Edits to a nanobody modelled against a staphylococcal N-terminal cleavage protein

The starting design was a 114-residue nanobody (VHH), set against an N-terminal cleavage protein from an unclassified Staphylococcus, possibly a single domain of it. All structures and binding outcomes here were estimated by computation, and none was measured.

Target: MNLQIVNEEYEIKHFITKLNYFKSKAISSNRSIALVFTNNSNIIRVVEEKGNKYKFNIPHGKIVNIAKIKTLNFNKDGNINHFGSIIIAMNQHTYKIILHIEKGRIRYVQI

Starting nanobody: QVQLVESGGGLVQAGGSLRLSCAASGSISSVRDMGWYRQAPGKQRELVAAIFSRGLILYADSVKGRFTLSRDNAKNTVYLQMNSLKPEDTAVYYCNVISANGYWGQGTQVTVSS

This is the structural model for those sequences.
């Protein structure tokens, strides 16, 4: 077992946990939450409707996106905009994070 | 340490073609995700095309249908075939691994005259 590969998947799973947290927060607060992904960065900016603006990062990650910016919005019902997926390059492997519009299920695949 | 060397840039008339090469020194079997980036004067570096280890290829909308990315595993080389070039394609082009720890080389200048 390669410990570095295991750490990467934990970081990806932790990131997915954060996405699910923001979905739940949008529902419980009855306010939308937007996550702004900037290409070539590991920092995600968070913008809450009538609330805080802050950021978090994906340790050892890098956002790979064709456009400079891509925005994920959780509305107050927990539904998302048409986002599709985001690609995160880690040290050893690259992962595609896939968000389904109606189910809210978030999964990843190594690409 | 694997070094990546860009080549194939130059001056070309609008509508012309160029083929860029990204060659790896030594063994590149562990460097599987590769991308071409470009940076025009006064602009941020942008991803133009990427090829991932499991075969996915991505292109920027501005180059789809005009640029083709390919890999020759026997030569440890990734190519960017650029057709129907436009003045807005003028930039320094860089190849790099797609990872959190990638490095930037000197790049290769592409200049498209009108």
């Amino acid at each position: 077992m390669n410990l570095q590969i295991v750490n990467e998947e934990y970081e990806i799973k932790h990131f997915i946990t954060k996405l699910n947290y923001f979905k739940s927060k949008a529902i419980s607060s009855n306010r939308s939450i937007a996550l702004v992904f900037t290409n070539n960065s590991n920092i995600i900016r968070v913008v809450e409707e009538k609330g805080n603006k802050y950021k978090f990062n994906i340790p050892h990650g890098k956002i790979v996106n064709i456009a400079k910016i891509k925005t994920l919005n959780f509305n107050k019902d927990g539904n998302i905009n048409h986002f599709g997926s985001i690609i995160i390059a880690m040290n050893q492997h690259t992962y595609k994070i896939i968000l389904h519009i109606e189910k809210g299920r978030i999964r990843y695949v190594q690409i | 340490q694997v070094q990546l060397v860009e080549s194939g840039g130059g001056l070309v008339q609008a509508g012309g073609s160029l083929r860029l090469s990204c060659a790896a020194s030594g063994s590149i079997s562990s460097v599987r995700d590769m991308g071409w980036y470009r940076q025009a004067p006064g602009k941020q570096r942008e991803l133009v095309a990427a090829i991932f280890s499991r075969g996915l290829i991505l292109y920027a909308d501005s180059v789809k249908g005009r640029f083709t990315l390919s890999r020759d595993n026997a030569k440890n080389t990734v190519y960017l075939q650029m057709n129907s070039l436009k003045p807005e394609d003028t930039a320094v082009y860089y190849c790099n691994v797609i990872s959190a720890n990638g490095y930037w080389g000197q790049g290769t200048q592409v200049t498209v005259s009108s």

Residues are numbered sequentially along each chain, not by an antibody scheme. The binder's CDR2 lay across a hydrophobic stretch of the target, with F52 against I87, T94 and I111, and R54 along Q110 and I111. Binder L58 and framework L47 rested on target I66, while D33 in CDR1 hydrogen-bonded to target T94. In CDR3, I98 met target V64, A100 met G61, and S99 and N101 formed hydrogen bonds with K62 and N91, respectively. Each trial was compared with the parent sequence, the best design up to that point.

Trial 1. R54T, in CDR2, was predicted to be severely damaging. The arginine had lain against target Q110 and I111 and hydrogen-bonded to the backbone of both. The variant could not be placed reliably, so its contacts are unknown, but a short, branched threonine probably could not cover the same surface.

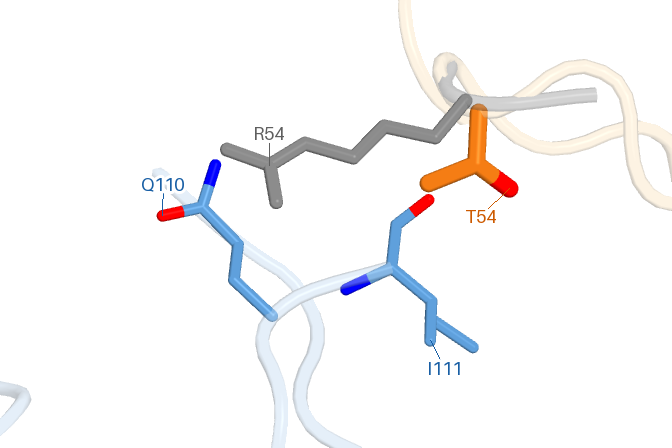
R54T overlaid on the parent's pose, with the old side chain in gray, the new one in orange and target Q110 and I111 in blue. The close-ups each come from a single predicted structure, whose polar contacts are dashed; the discussion ignores those that don't recur across predictions.

Trial 2. Predicted affinity was lower with I98R. This CDR3 isoleucine had made a nonpolar contact with target V64, and no dependable arrangement emerged without it. A long, charged arginine is a poor partner for valine and may also have been repelled by nearby target K62.

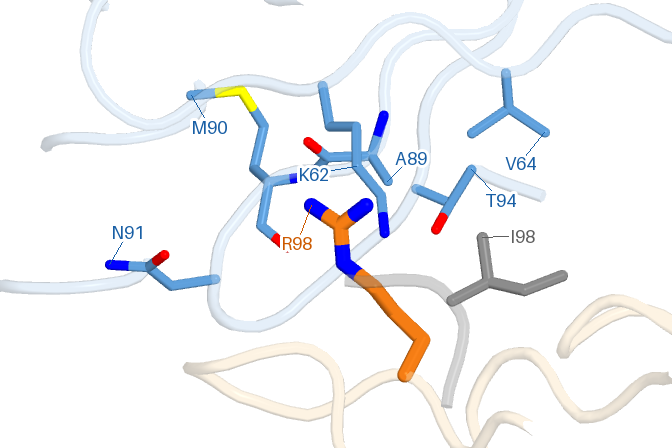
I98R superimposed on the parent's pose near target K62, V64 and A89.

Trial 3. R54L had a strongly negative predicted effect and left the binding geometry uncertain. Leucine could in principle offer a hydrophobic surface to target I111, but it lacks arginine's reach and polar tip, either of which may have mattered beside Q110.

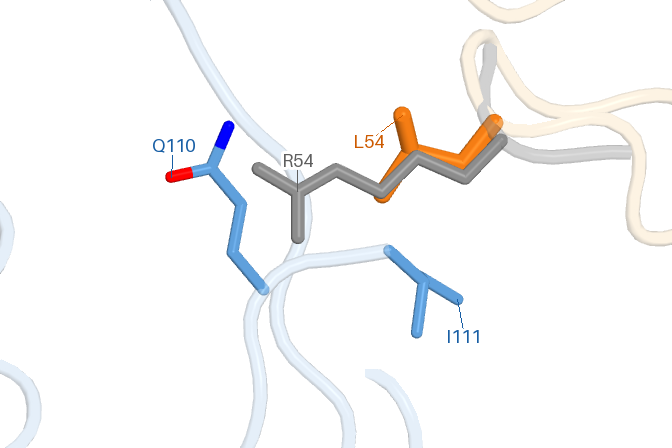
R54L beside target Q110 and I111.

Trial 4. L58G, in CDR2, was expected to hurt greatly. Glycine removed the side chain that had rested on target I66, and the complex was no longer modelled with confidence. Lost hydrophobic contact and a more flexible backbone were both plausible causes.

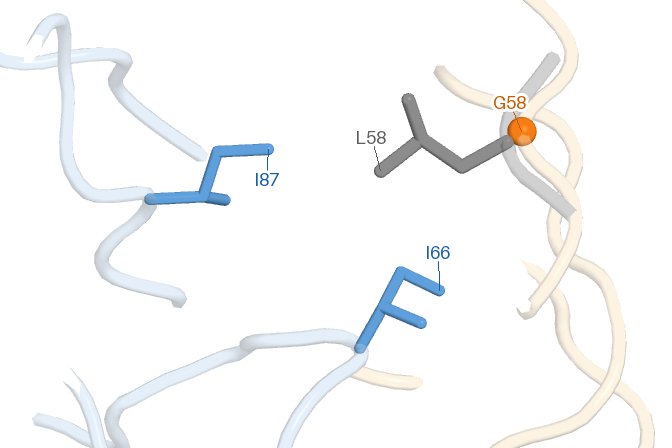
L58G laid over the parent's pose, with target I66 and I87.

Trial 5. The CDR3 edit S99D was predicted to be damaging, and the variant's position on the target was unresolved. The serine's hydrogen bond with target K62 had involved backbone, so a nearby lysine did not guarantee a salt bridge for aspartate. The contacts did not explain the loss.

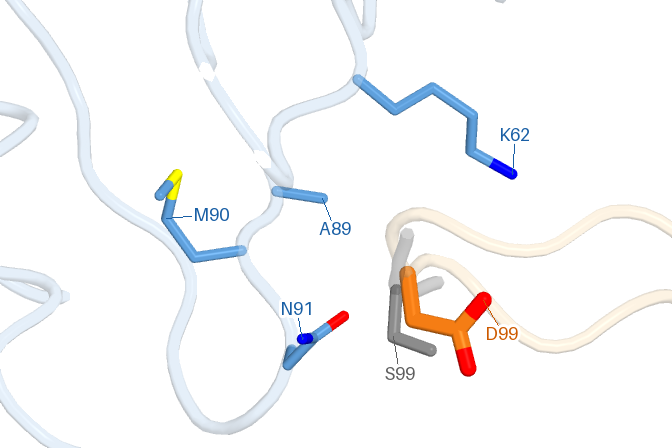
S99D near target K62, A89, M90 and N91.

Trial 6. With F52R, predicted affinity was much lower. The CDR2 phenylalanine had sat among target I87, T94 and I111, and its replacement yielded no trustworthy complex. Exchanging a rigid ring for a flexible, charged chain probably suited this largely nonpolar patch poorly.

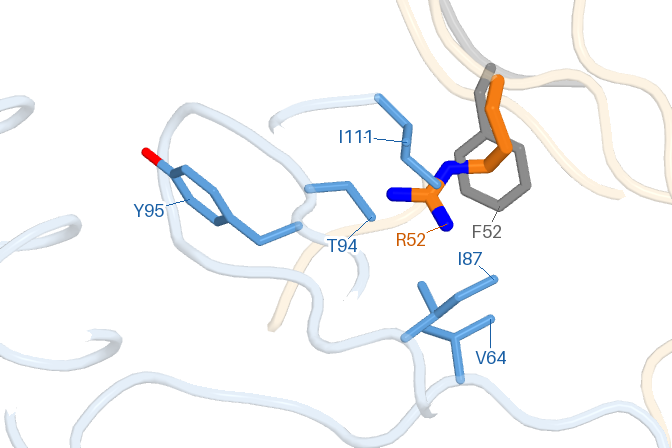
R52 of the F52R variant on the parent's pose, among target V64, I87, T94 and I111.

Trial 7. L56M, in CDR2, was predicted to be advantageous. Leucine had only grazed target I111, whereas methionine settled against both I111 and K96, presumably because its unbranched chain reached further. Elsewhere, the hydrogen bonds from binder R54 to the Q110 backbone and from binder N101 to N91 were lost, as was the contact of binder A100 with G61. The variant became the parent sequence.

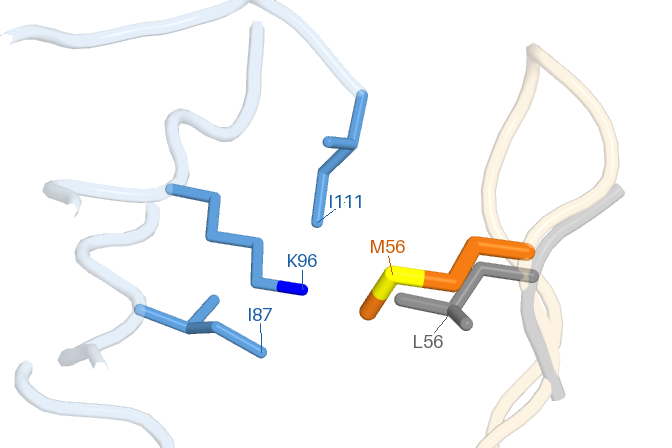
L56M with target I87, K96 and I111.

Trial 8. R54L, now made alongside M56, was again expected to hurt badly and gave no reliable placement. In this parent the arginine still lay along target Q110 and I111 but had no hydrogen bond to Q110. That bond alone was therefore unlikely to explain the preference for arginine, and its long side chain may have counted for more.

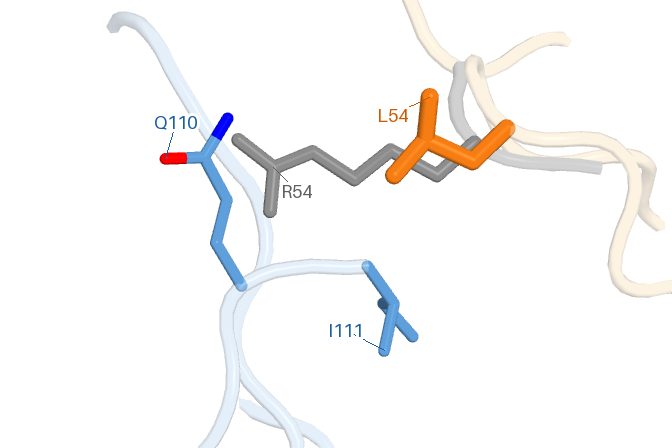
R54L overlaid on the parent's pose at target Q110 and I111.

Trial 9. The predicted effect of D33S/F52Y was negative. Serine kept the hydrogen bond to target T94, tyrosine kept the ring's contacts with I87, T94 and I111, and binder A100 gained contact with G61 and M90, including a backbone hydrogen bond to M90. These contacts did not account for the decline, and this trial alone could not assign it to either edit.

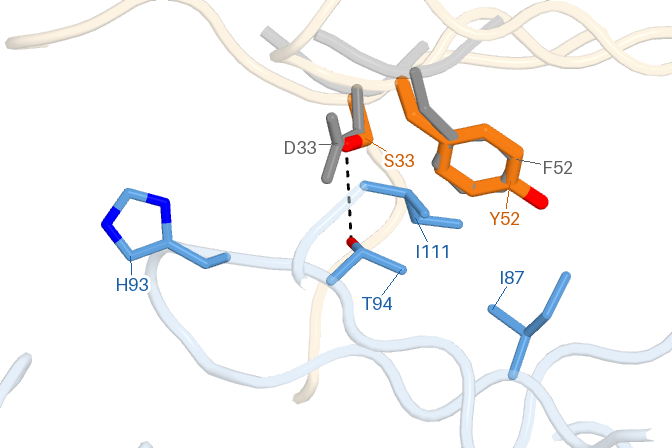
D33S/F52Y with target I87, H93, T94 and I111.

Trial 10. L58P was predicted to be highly damaging, with no well-defined complex. In the current parent, the leucine bridged target I66 and I87. Proline is too compact to span them in the same way and may also have distorted the binder's backbone.

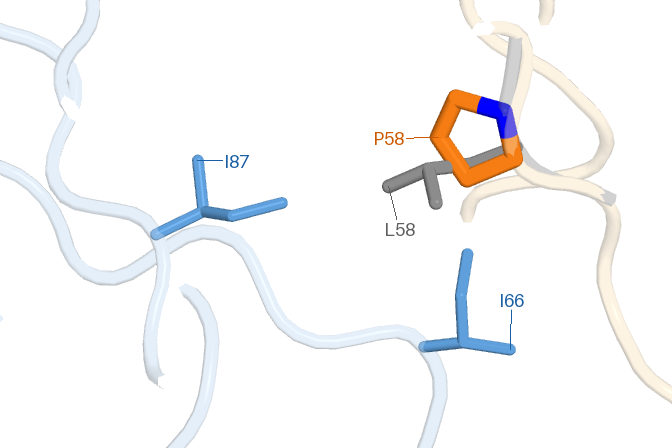
L58P superimposed on the parent's pose beside target I66 and I87.

Trial 11. Predicted affinity was far lower for F52G/Y59G, whose orientation on the target remained unclear. The edits removed the ring that met target I87, T94 and I111, and a CDR2 tyrosine that merely brushed I66. The first loss looked more serious for the interface, but the second could have loosened the nanobody's fold, and the effects were not separated.

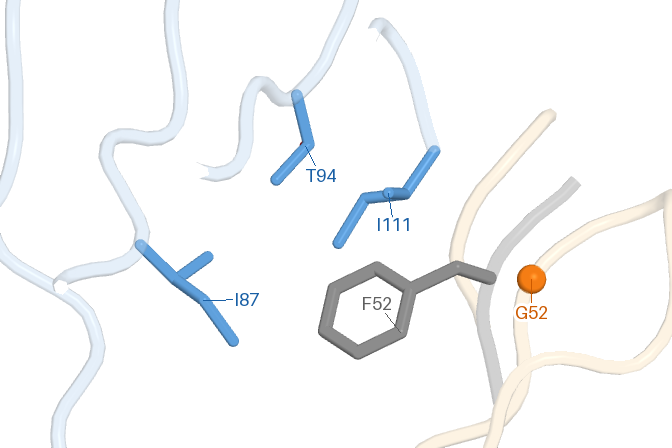
The F52G edit laid over the parent's pose, with target I87, T94 and I111.

Trial 12. F52Y alone had a large negative predicted effect and could not be positioned with confidence. The added hydroxyl may have been hard to accommodate where phenylalanine met target I87, T94 and I111. The loss exceeded that in trial 9, suggesting that tyrosine was responsible there and that D33S had softened its effect.

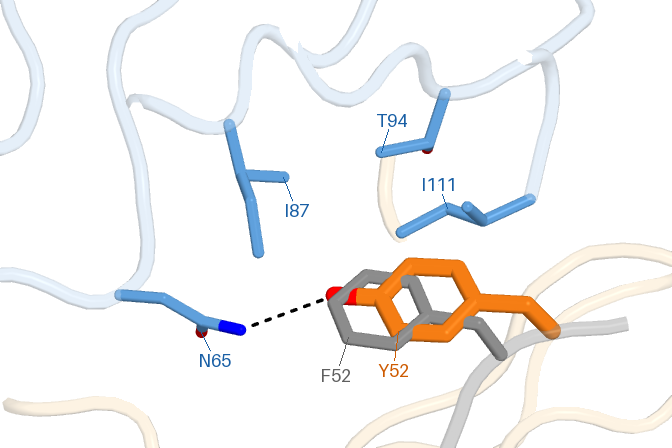
F52Y near target N65, I87, T94 and I111.

Trial 13. D33A/F52L was expected to hurt substantially. Alanine could not make aspartate's side-chain hydrogen bond to target T94, and leucine offered a smaller, nonplanar surface to I87 and I111. Either could have been responsible, and the modelled complex was too uncertain to say more.

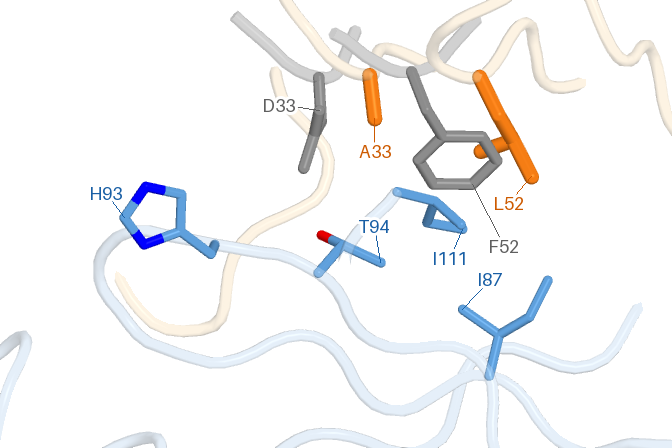
D33A/F52L shown with target I87, H93, T94 and I111.

Trial 14. For R54H, predicted affinity was sharply lower and the placement doubtful. Histidine is polar but shorter than arginine, and usually uncharged. As with threonine and leucine, it may have lacked the length or charge needed along target Q110 and I111.

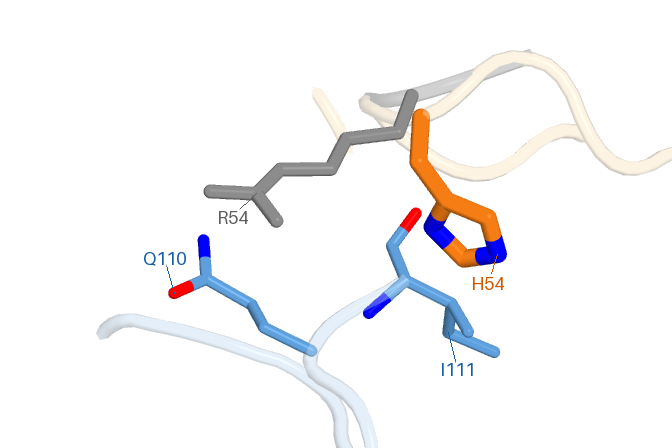
R54H on the parent's pose, next to target Q110 and I111.

Trial 15. L58R was predicted to be very damaging and produced no convincing arrangement. It put a charged group where leucine had covered target I66 and I87. Together with the glycine and proline results, this suggested a need for a nonpolar side chain of about leucine's size.

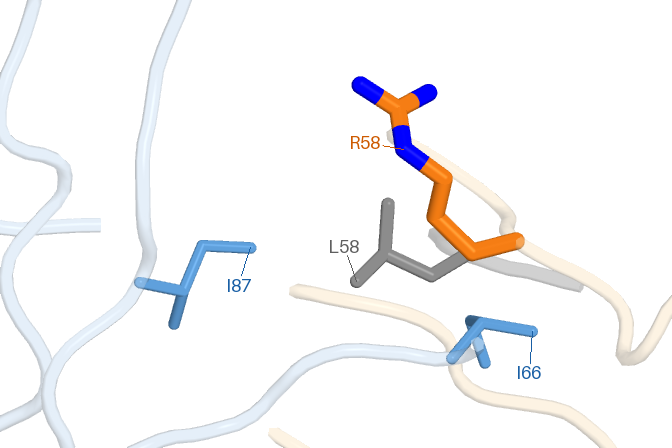
L58R beside target I66 and I87.

Trial 16. The predicted effect of G55D, in CDR2, was strongly negative. The glycine had been only marginally in contact with target I111 and the variant had no settled position, so contacts offered little explanation. Glycine may have allowed a tight turn between binder R54 and M56 that aspartate disfavored.

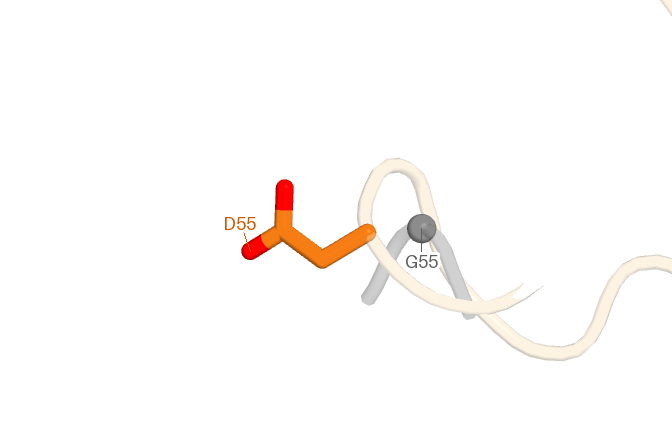
G55D overlaid on the parent's pose, with no target residue close enough to be drawn.

Trial 17. A100P, in CDR3, was expected to help. Alanine had only skimmed target H60, K62 and N91, whereas proline nestled against H60, G61, K62, A89 and M90, and binder N101 regained its hydrogen bond to N91. The ring probably filled this space better and may have stiffened the loop. The edit joined L56M in the parent sequence.

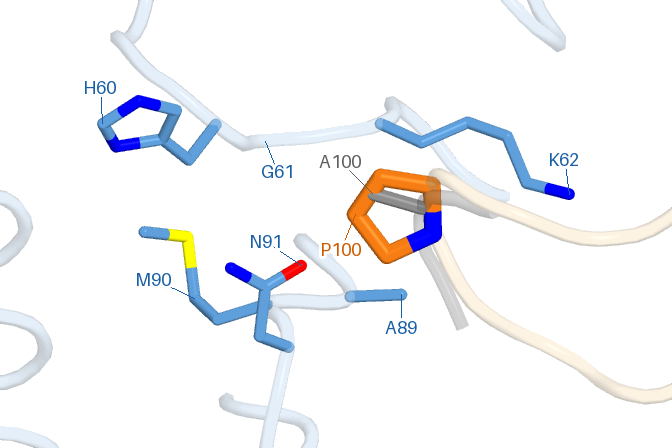
A100P among target H60, G61, K62, A89, M90 and N91.

Trial 18. Predicted affinity was higher with D33S/S53Q. S33 preserved the hydrogen bond to target T94. In CDR2, S53 had scarcely reached target I111, while the longer glutamine hydrogen-bonded to the backbone of Q92 and T94. Binder P100 gained contact with target N91 as N101 lost its bond there. The glutamine's bonds were a plausible source of the gain, but neither edit was tested alone. Both were kept.

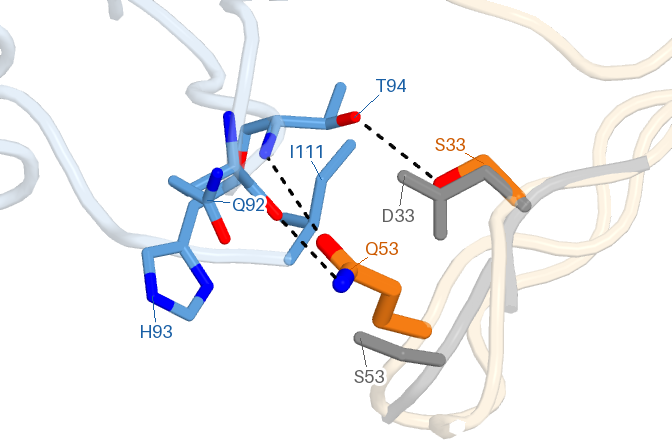
D33S/S53Q with target Q92, H93, T94 and I111.

The best design overall carried D33S/S53Q/L56M/A100P. Its predicted binding was much better than that of the starting design, and its interface was modelled with confidence.

Final nanobody: QVQLVESGGGLVQAGGSLRLSCAASGSISSVRSMGWYRQAPGKQRELVAAIFQRGMILYADSVKGRFTLSRDNAKNTVYLQMNSLKPEDTAVYYCNVISPNGYWGQGTQVTVSS

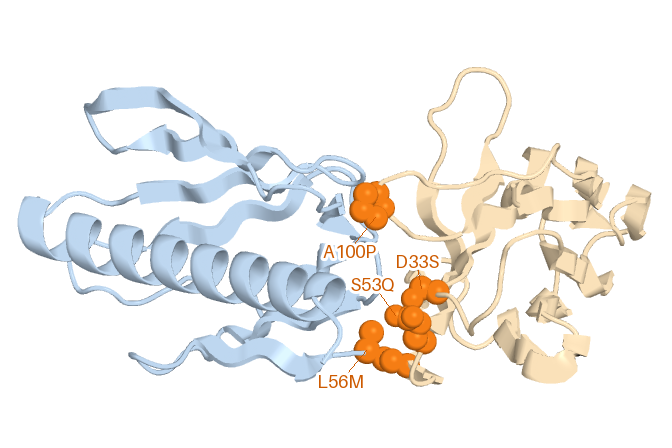
The whole final complex, with the target in pale blue, the binder in pale orange and the side chains that differ from the start as orange spheres.

Against this target, the predictions favored a hydrophobic core of contacts centered on CDR2. In the final model, binder F52 covered target V64, I87, T94 and I111, and binder L58 spanned I66 and I87. Framework L47 and A60 also met target I66, and CDR3 I98 met V64. Phenylalanine was preferred at 52, leucine at 58 and isoleucine at 98, along with a long arginine at 54 against target Q110 and I111 and a glycine at 55.

Around that core, the predictions favored side chains that reached more of the target: a flexible methionine at 56 against I111, and a proline at 100 against H60, G61 and A89 through N91. A small hydrogen-bonding serine at 33 for target T94 was favored in combination with a glutamine at 53 for the Q92 and T94 backbone. The changes to avoid, on these predictions, were charge at 52, 58 or 98, even an added hydroxyl on the ring at 52, glycine or proline at 58, shorter side chains at 54, and aspartate at 55 or 99.